# Changing a minibinder against biotin carboxyl carrier protein

The target is a bacterial biotin carboxyl carrier protein, part of acetyl-CoA carboxylase.

Target sequence: MDIQKIEQILNLIEKTNFIEVEIEEAGLRIKARRANSLAAPRSEIKPESGVKAAAKDIISETDNCFITRSPLVGTFYRAPSPNAPPFVEVGDVVKKGQVLCIIEAMKLMNEVEAEVDGKIVSIFVENAQPVEYGEPLFLIQKS

Starting binder, 64 residues: GRRERDAAFRFFRRNPALQYAFARRRLGLSPRAARRMVRILQNPRNRRQARIFFDWMYDTYIAQ

The predicted pose of the binder on its target:
């Protein structure tokens, strides 16, 4: 794998999700595009989206990973109590059925278990932060 | 090799828009979830988590 391939993929992702913002101050001109055009005044035509493959890239990313999502609205906790160590940390290997976190709703503690064997590669929420129904909590690289 | 991976990681860390794009297009996350993920990845306290995530992404989509 070479750095050219990395740059091609990263640049492609960056280009398709940037919206250009030009800033000029003190005689210095800086041009950068912001991703996700929310009411951006720009209308650079054209997504060159003649490619069906771009719409299907999600399939390949789910082949080796699993996203654990919150089963309800509540508060995300990494541990069973404030003084306990977290159930899991990034980098940990987990087994299906292993408790990953608690979602507290209306004073009830709901344990969320791993649905697959694998390695925790990301935790999307900080301790004690609110989560919505279906909100991503963990990214697990499947075994 | 390792040099390429380390350079790619530094590039990834410096580019929150790229992190957001990956979360949205590759992981299918909602705007809220993608912004939350970017915030986690950008926090210096989470450099180890960011590297573990990046290594997974690199091995899955870039290496090979």
């Amino acid at each position: 794998m070479d750095i050219q391939k990395i740059e091609q993929i990263l640049n492609l992702i960056e280009k398709t999700n940037f919206i250009e913002v030009e800033i000029e101050e003190a005689g210095l001109r800086i041009k950068a595009r912001r991703a996700n055009s929310l009411a951006a005044p720009r209308s650079e035509i054209k997504p060159e989206s003649g490619v069906k493959a771009a719409a299907k890239d999600i399939i390949s990313e789910t082949d080796n990973c699993f996203i654990t999502r919150s089963p309800l609205v509540g508060t995300f906790y990494r541990a069973p109590s404030p003084n306990a160590p977290p159930f899991v940390e990034v980098g940990d290997v987990v087994k299906k059925g292993q408790v990953l976190c608690i979602i507290e709703a209306m004073k009830l503690m709901n344990e969320v278990e791993a649905e697959v064997d694998g390695k925790i590669v990301s935790i999307f929420v900080e301790n004690a932060q609110p989560v919505e129904y279906g909100e991503p909590l963990f990214l697990i690289q499947k075994s | 090799g390792r040099r390429e991976r380390d350079a790619a990681f530094r590039f990834f860390r410096r580019n929150p828009a790229l992190q957001y794009a990956f979360a949205r297009r590759r992981l299918g996350l909602s705007p809220r979830a993608a912004r939350r993920m970017v915030r986690i990845l950008q926090n210096p306290r989470n450099r180890r988590q960011a590297r573990i995530f990046f290594d997974w992404m690199y091995d899955t989509y870039i290496a090979q």

The site has a hydrophobic surface formed by target Val90, Val121, Phe124, Pro136 and Leu139, bordered by the acidic Glu126, Glu132 and Glu135. The binder meets it mainly with its third and fourth helices.

All structures and effects here are computed, not measured, and each outcome reflects how a prediction model rates the interface. Each candidate is made from and compared with the template, the best design so far.

## G28N

The candidate ranks level with the starting design. Neither glycine nor asparagine at this binder loop position makes a steady target contact. The pose shifts and binder Phe53 reaches target Val121, but the template is retained.

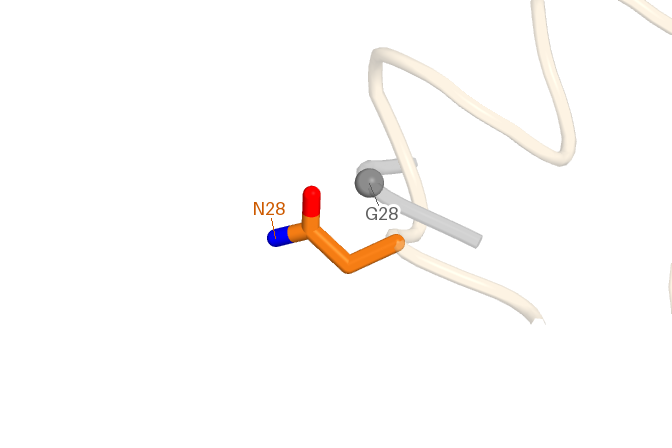
G28N, with no target residue near enough to draw; close-ups show old side chains in gray, new ones in orange and target residues in blue. Each close-up shows one of several predicted models, with close polar atoms joined by dashes; the text counts only contacts that most of the models share.

## Q49N

This change is predicted to be harmless, with no advantage over the template. The shorter amide in the binder's fourth helix still rests against target Val90, although the pose moves.

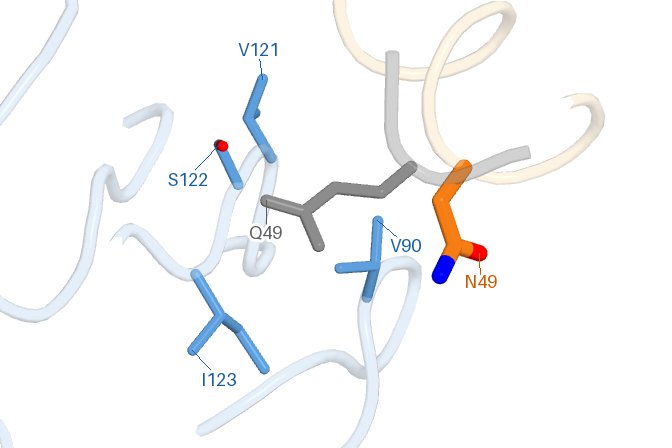
Q49N beside target Val90, Val121, Ser122 and Ile123.

## R26E

The candidate is predicted to bind worse and is dropped. Arg26, in the binder's second helix, grazes target Asp57, Ile58, Ser60 and Glu61, whereas the glutamate variant cannot be placed reliably. Losing a positive charge near these acids may be the cause.

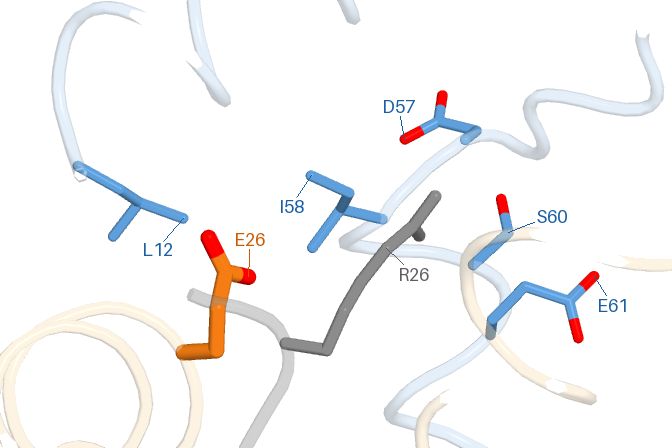
R26E near target Asp57, Ile58, Ser60 and Glu61.

## L29F, N43D and Q49N

Together these rank higher and give a new template. In the binder's loop, Phe29 keeps leucine's contacts with target Phe124 and Pro136 and adds Ile67. Binder Asn49 stays on target Val90, while Asp43, replacing a loop residue with no steady contact, brings a like charge near target Glu126.

The pose shifts, and the binder's first two helices gain contacts with target Leu12, Thr16 and Ile23. Better packing by the ring is plausible, but this candidate cannot apportion the credit.

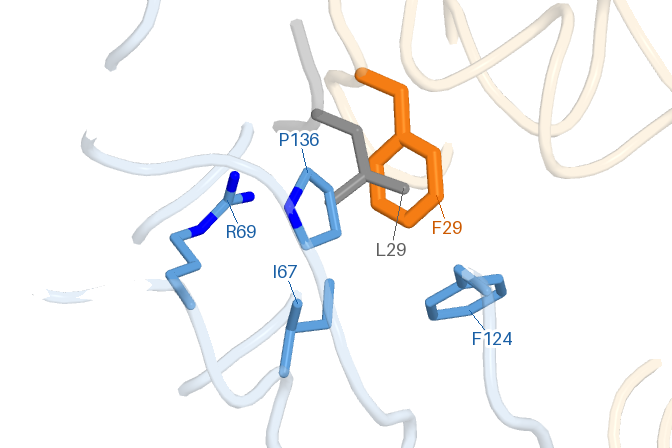
L29F among target Ile67, Arg69, Phe124 and Pro136.

## R32A

By the score, the candidate is far inferior. Arg32, in the binder's third helix, forms salt bridges with target Glu132 and Glu135 and a hydrogen bond to the Pro130 backbone. Alanine can supply none of these, and the model finds no dependable pose, suggesting that the arginine anchors the binder.

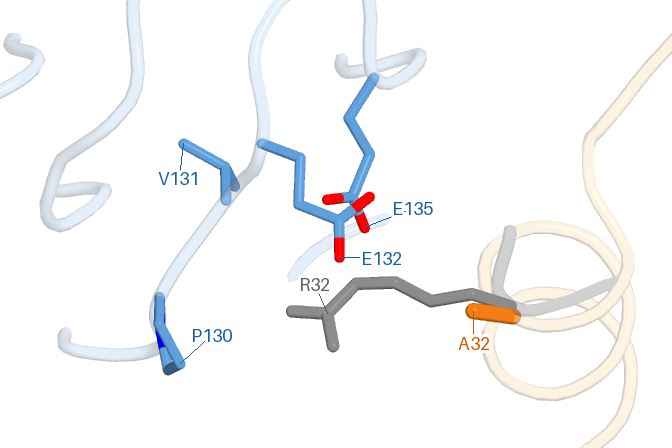
R32A, laid onto the earlier pose, with target Pro130, Val131, Glu132 and Glu135.

## G28S

Serine here is predicted to be very harmful. Binder Gly28 only brushes target Ile59, so contacts do not explain why the pose becomes uncertain. The loop may need a backbone conformation that glycine and asparagine adopt more readily than serine, though asparagine was tried on a different template.

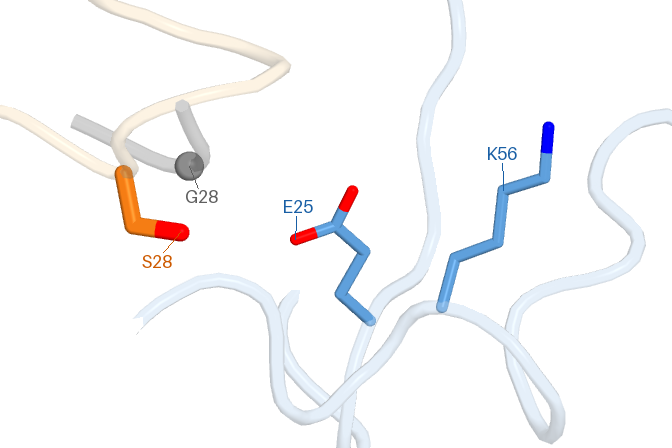
G28S near target Glu25 and Lys56.

## I52S

The candidate is predicted to bind far better and becomes the template. Ile52, in the binder's fourth helix, lies against target Val90 and Val121; serine instead makes a hydrogen bond to the Val121 backbone.

As the pose shifts, binder Asn49 gains hydrogen bonds to target Ser122 and the Ile123 backbone, and binder Phe53 reaches Ser122. The first two helices lose some contacts. A small polar residue apparently lets the fourth helix settle against the target strand, even with hydrophobic side chains nearby.

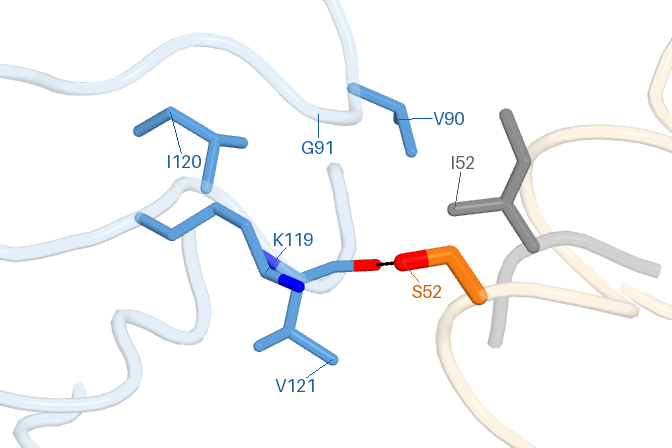
I52S with target Val90, Gly91, Ile120 and Val121.

## Y20F

Removing this hydroxyl is predicted to be neutral, and the template stands. The pose moves, but neither ring, in the binder's second helix, holds a steady target contact.

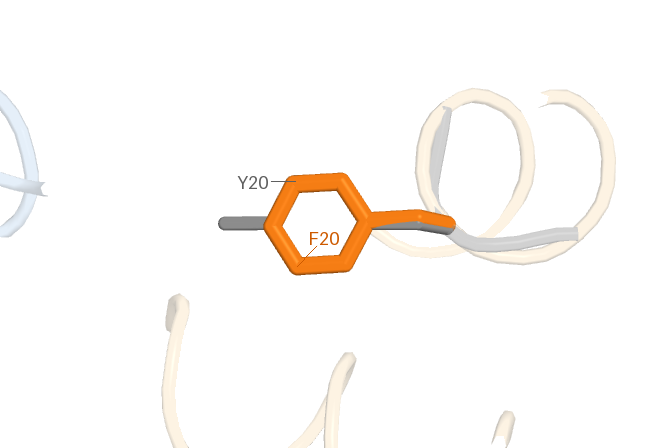
Y20F, with the old binder laid onto the new pose and no target residue near enough to draw.

## Y20F, R26S and I40F

The combination ranks far lower, with no trustworthy pose. Binder Tyr20 and Arg26 have no steady contacts in the template, while Ile40, in the third helix, sits against target Phe124 and Glu126. Y20F alone is neutral, so suspicion falls on crowding by Phe40 or the loss of Arg26, which cannot be separated here.

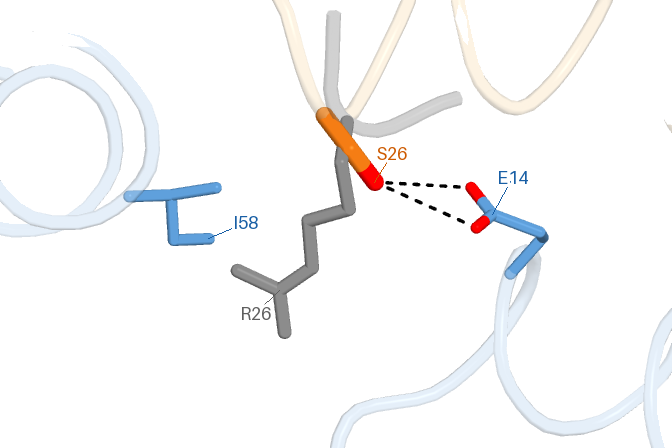
R26S near target Glu14 and Ile58.

## N15S, A17V and F53Y

This candidate is inferior by the score. Ser15 loses a marginal contact between the binder's loop and target Ile30, and binder position 17 stays out of contact. Tyr53, like phenylalanine, meets target Ser122, Phe124 and Leu139.

In the shifted pose, binder Phe29 leaves target Ile67 and binder Arg36 leaves target Phe124. The added hydroxyl may suit its largely hydrophobic surroundings poorly, but it is not tested alone.

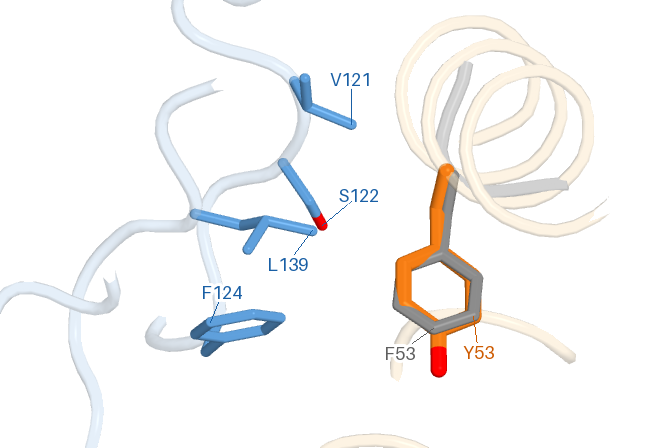
F53Y with target Val121, Ser122, Phe124 and Leu139, the old binder laid onto the new pose.

## D43N, N49R and T60Y

These changes are predicted to be very harmful together. Binder Asn43 removes the like charge near target Glu126, and binder Tyr60 gains contact with target Asn64. However, binder Arg49, though still on target Val90, loses asparagine's hydrogen bonds to Ser122 and Ile123 and approaches the positive Arg78. That exchange is a likely, though unisolated, cause.

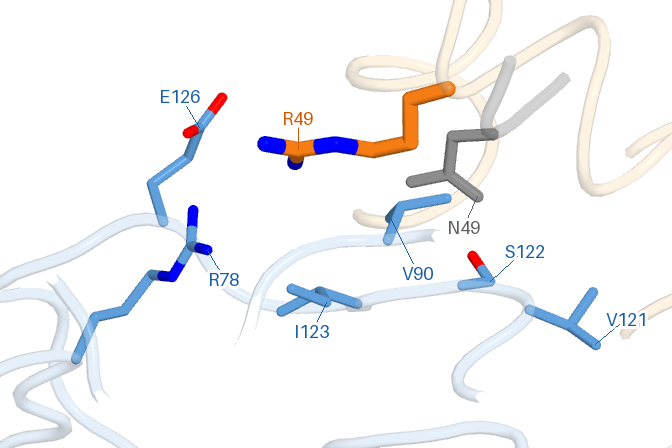
N49R among target Arg78, Val90, Ser122 and Ile123.

## L41F

The candidate is superior by the score and takes over as template. Leu41, in the binder's third helix, has no steady target contact, and phenylalanine only skims target Ser122. The pose adjusts so that binder Ile40 gains target Val125 while binder Arg36 loses target Phe124. The benefit may therefore be indirect, arising from how the helix sits.

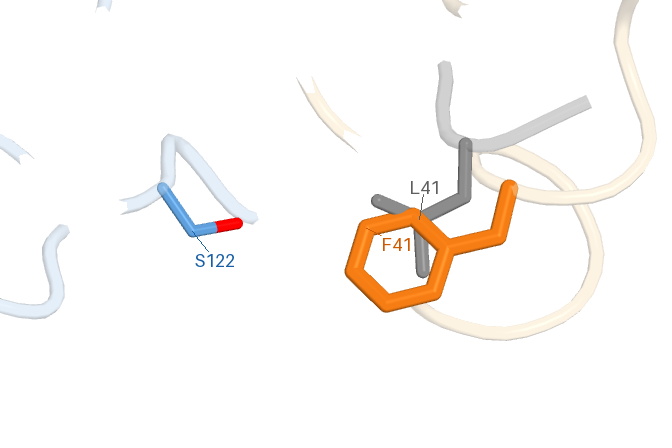
L41F beside target Ser122.

## S52W

With tryptophan, the binder is predicted to bind far worse. It gives up serine's hydrogen bond to the target Val121 backbone, and no reliable pose emerges. The large ring probably cannot fit where the helix approaches the strand.

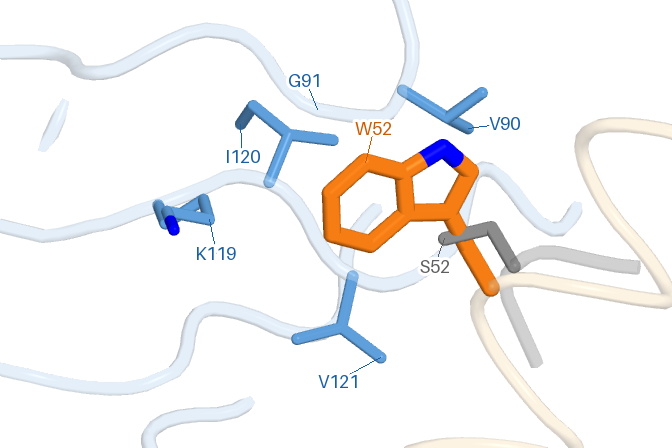
S52W with target Val90, Gly91, Ile120 and Val121.

## E4Y, I40M and I62Q

The candidate ranks lower. Tyr4, in the binder's first helix, removes a like charge near target Asp2 and extends contact from Lys5 to Gln4 and Gln8. Binder Gln62 trades packing on target Gln8 for a hydrogen bond to Asn11. Binder Met40 keeps target Phe124 and gains Ile123, but loses Val125 and Glu126.

The pose also shifts. Weaker packing at position 40 may outweigh the peripheral gains, though no single change can be blamed.

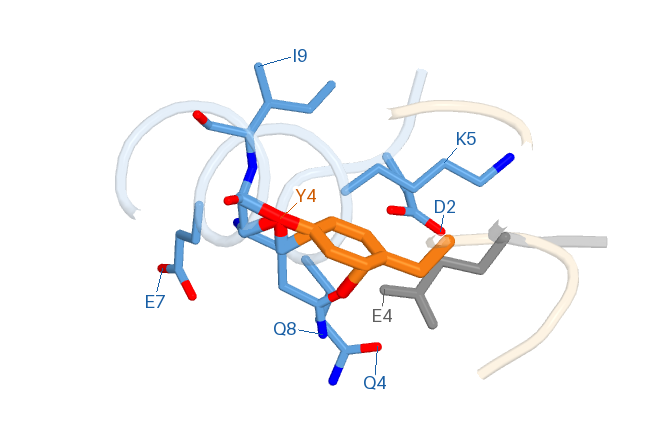
E4Y among target Asp2, Gln4, Lys5 and Gln8.

## F29L

Restoring leucine is predicted to be very harmful. It keeps target Pro136 but loses Phe124, and in the shifted pose binder Phe53 loses that target ring too. New contacts at the target's N-terminus and Glu126 do not compensate. This single change shows that the template depends on Phe29, probably for seating the binder around target Phe124.

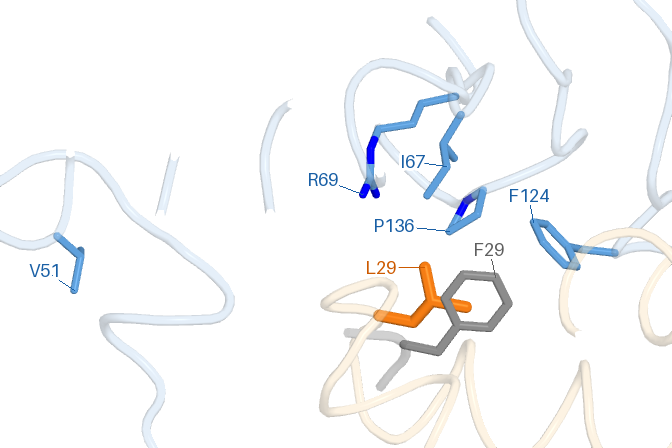
F29L among target Ile67, Phe124 and Pro136.

## A17N, F29M and R39N

This set is predicted to bind worse. Binder position 17 remains out of contact. Binder Met29 preserves contacts with target Phe124 and Pro136, but binder Ala33 loses Pro136. Asn39, in the third helix, gives up arginine's salt bridge with target Glu126. Either the missing charge or the more flexible side chain at position 29 could be responsible.

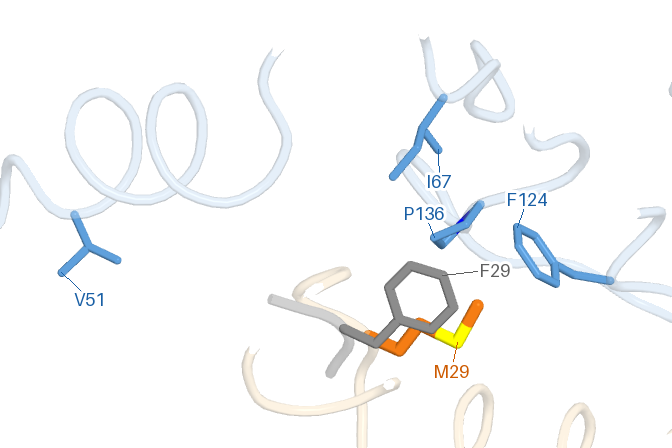
F29M with target Val51, Ile67, Phe124 and Pro136.

## S52I

The return to isoleucine ranks far lower. Without serine's hydrogen bond to the target Val121 backbone, the binder has no convincing pose, in agreement with the earlier exchange in the opposite direction.

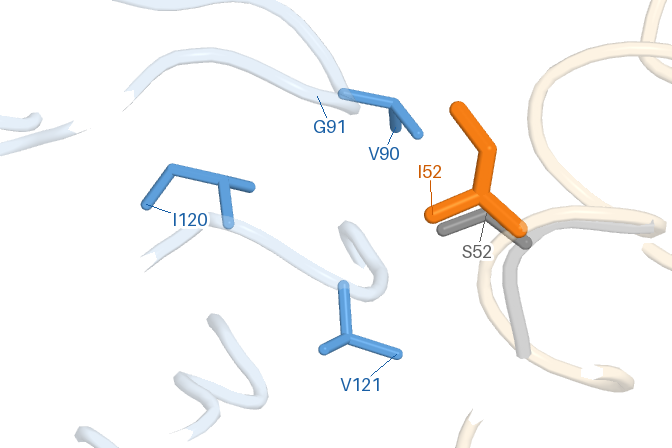
S52I, laid onto the earlier pose, with target Val90, Gly91, Ile120 and Val121.

## S52P

Proline is far inferior by the score. It touches target Val90 but lacks serine's hydrogen bond, and the shifted pose separates binder Ile40 from target Glu126. Small size alone seems insufficient, although proline may also distort the helix.

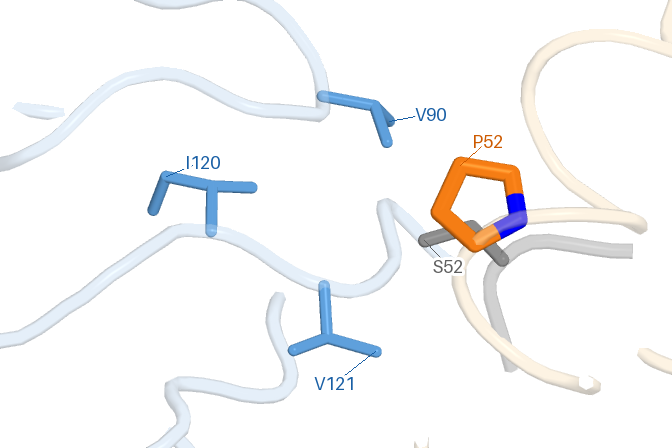
S52P beside target Val90, Ile120 and Val121.

## A17G

The candidate ranks about the same and is not carried forward. Alanine has no steady contact from the binder's second helix, and glycine only grazes target Phe18. Nearby binder residues gain contacts with target Ile13, Thr16 and Phe18, without predicted benefit.

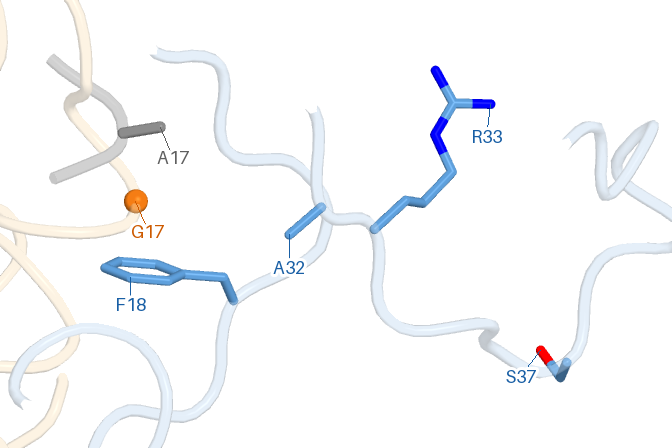
A17G near target Phe18, Ala32, Arg33 and Ser37.

## The resulting design

The best design carries L29F, L41F, N43D, Q49N and I52S. It ranks far higher than the start, and its predicted interface is confident.

Final sequence: GRRERDAAFRFFRRNPALQYAFARRRLGFSPRAARRMVRIFQDPRNRRNARSFFDWMYDTYIAQ

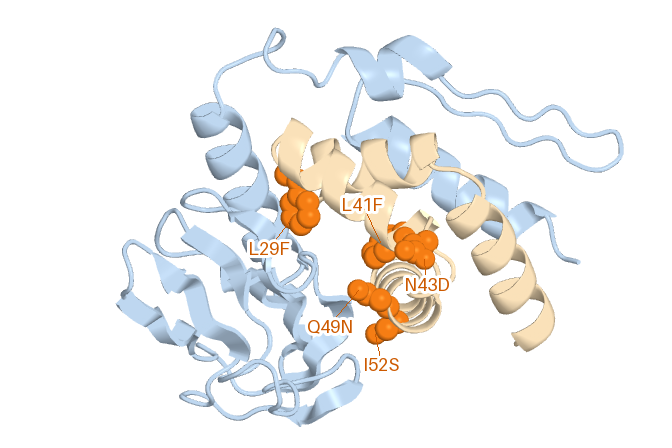
The final complex, with the target pale blue, the binder pale orange and side chains that differ from the start as orange spheres.

## What the target wants from a binder

The predictions favor aromatic packing around target Phe124 and Pro136, most clearly from binder Phe29. Binder Met37, Ile40 and Phe53 share this surface, and Phe41 helps at its edge. Binder Trp56, never varied, covers target Cys65, Val121, Leu139 and Gln141.

Along the target strand from Val121 to Ile123, they favor short hydrogen-bonding side chains: serine at binder position 52 and, alongside it, asparagine at 49. At the acidic border they favor arginine, above all binder Arg32 against target Glu132 and Glu135. Binder Arg36 and Arg39 add salt bridges to target Glu135 and Glu126, though neither is tested alone.

The changes to avoid, by prediction, are isoleucine, tryptophan or proline at binder position 52, leucine at 29, alanine at 32, serine at 28 and glutamate at 26. Extra peripheral contacts appear to be worth less than preserving the central packing, backbone hydrogen bonds and salt bridges.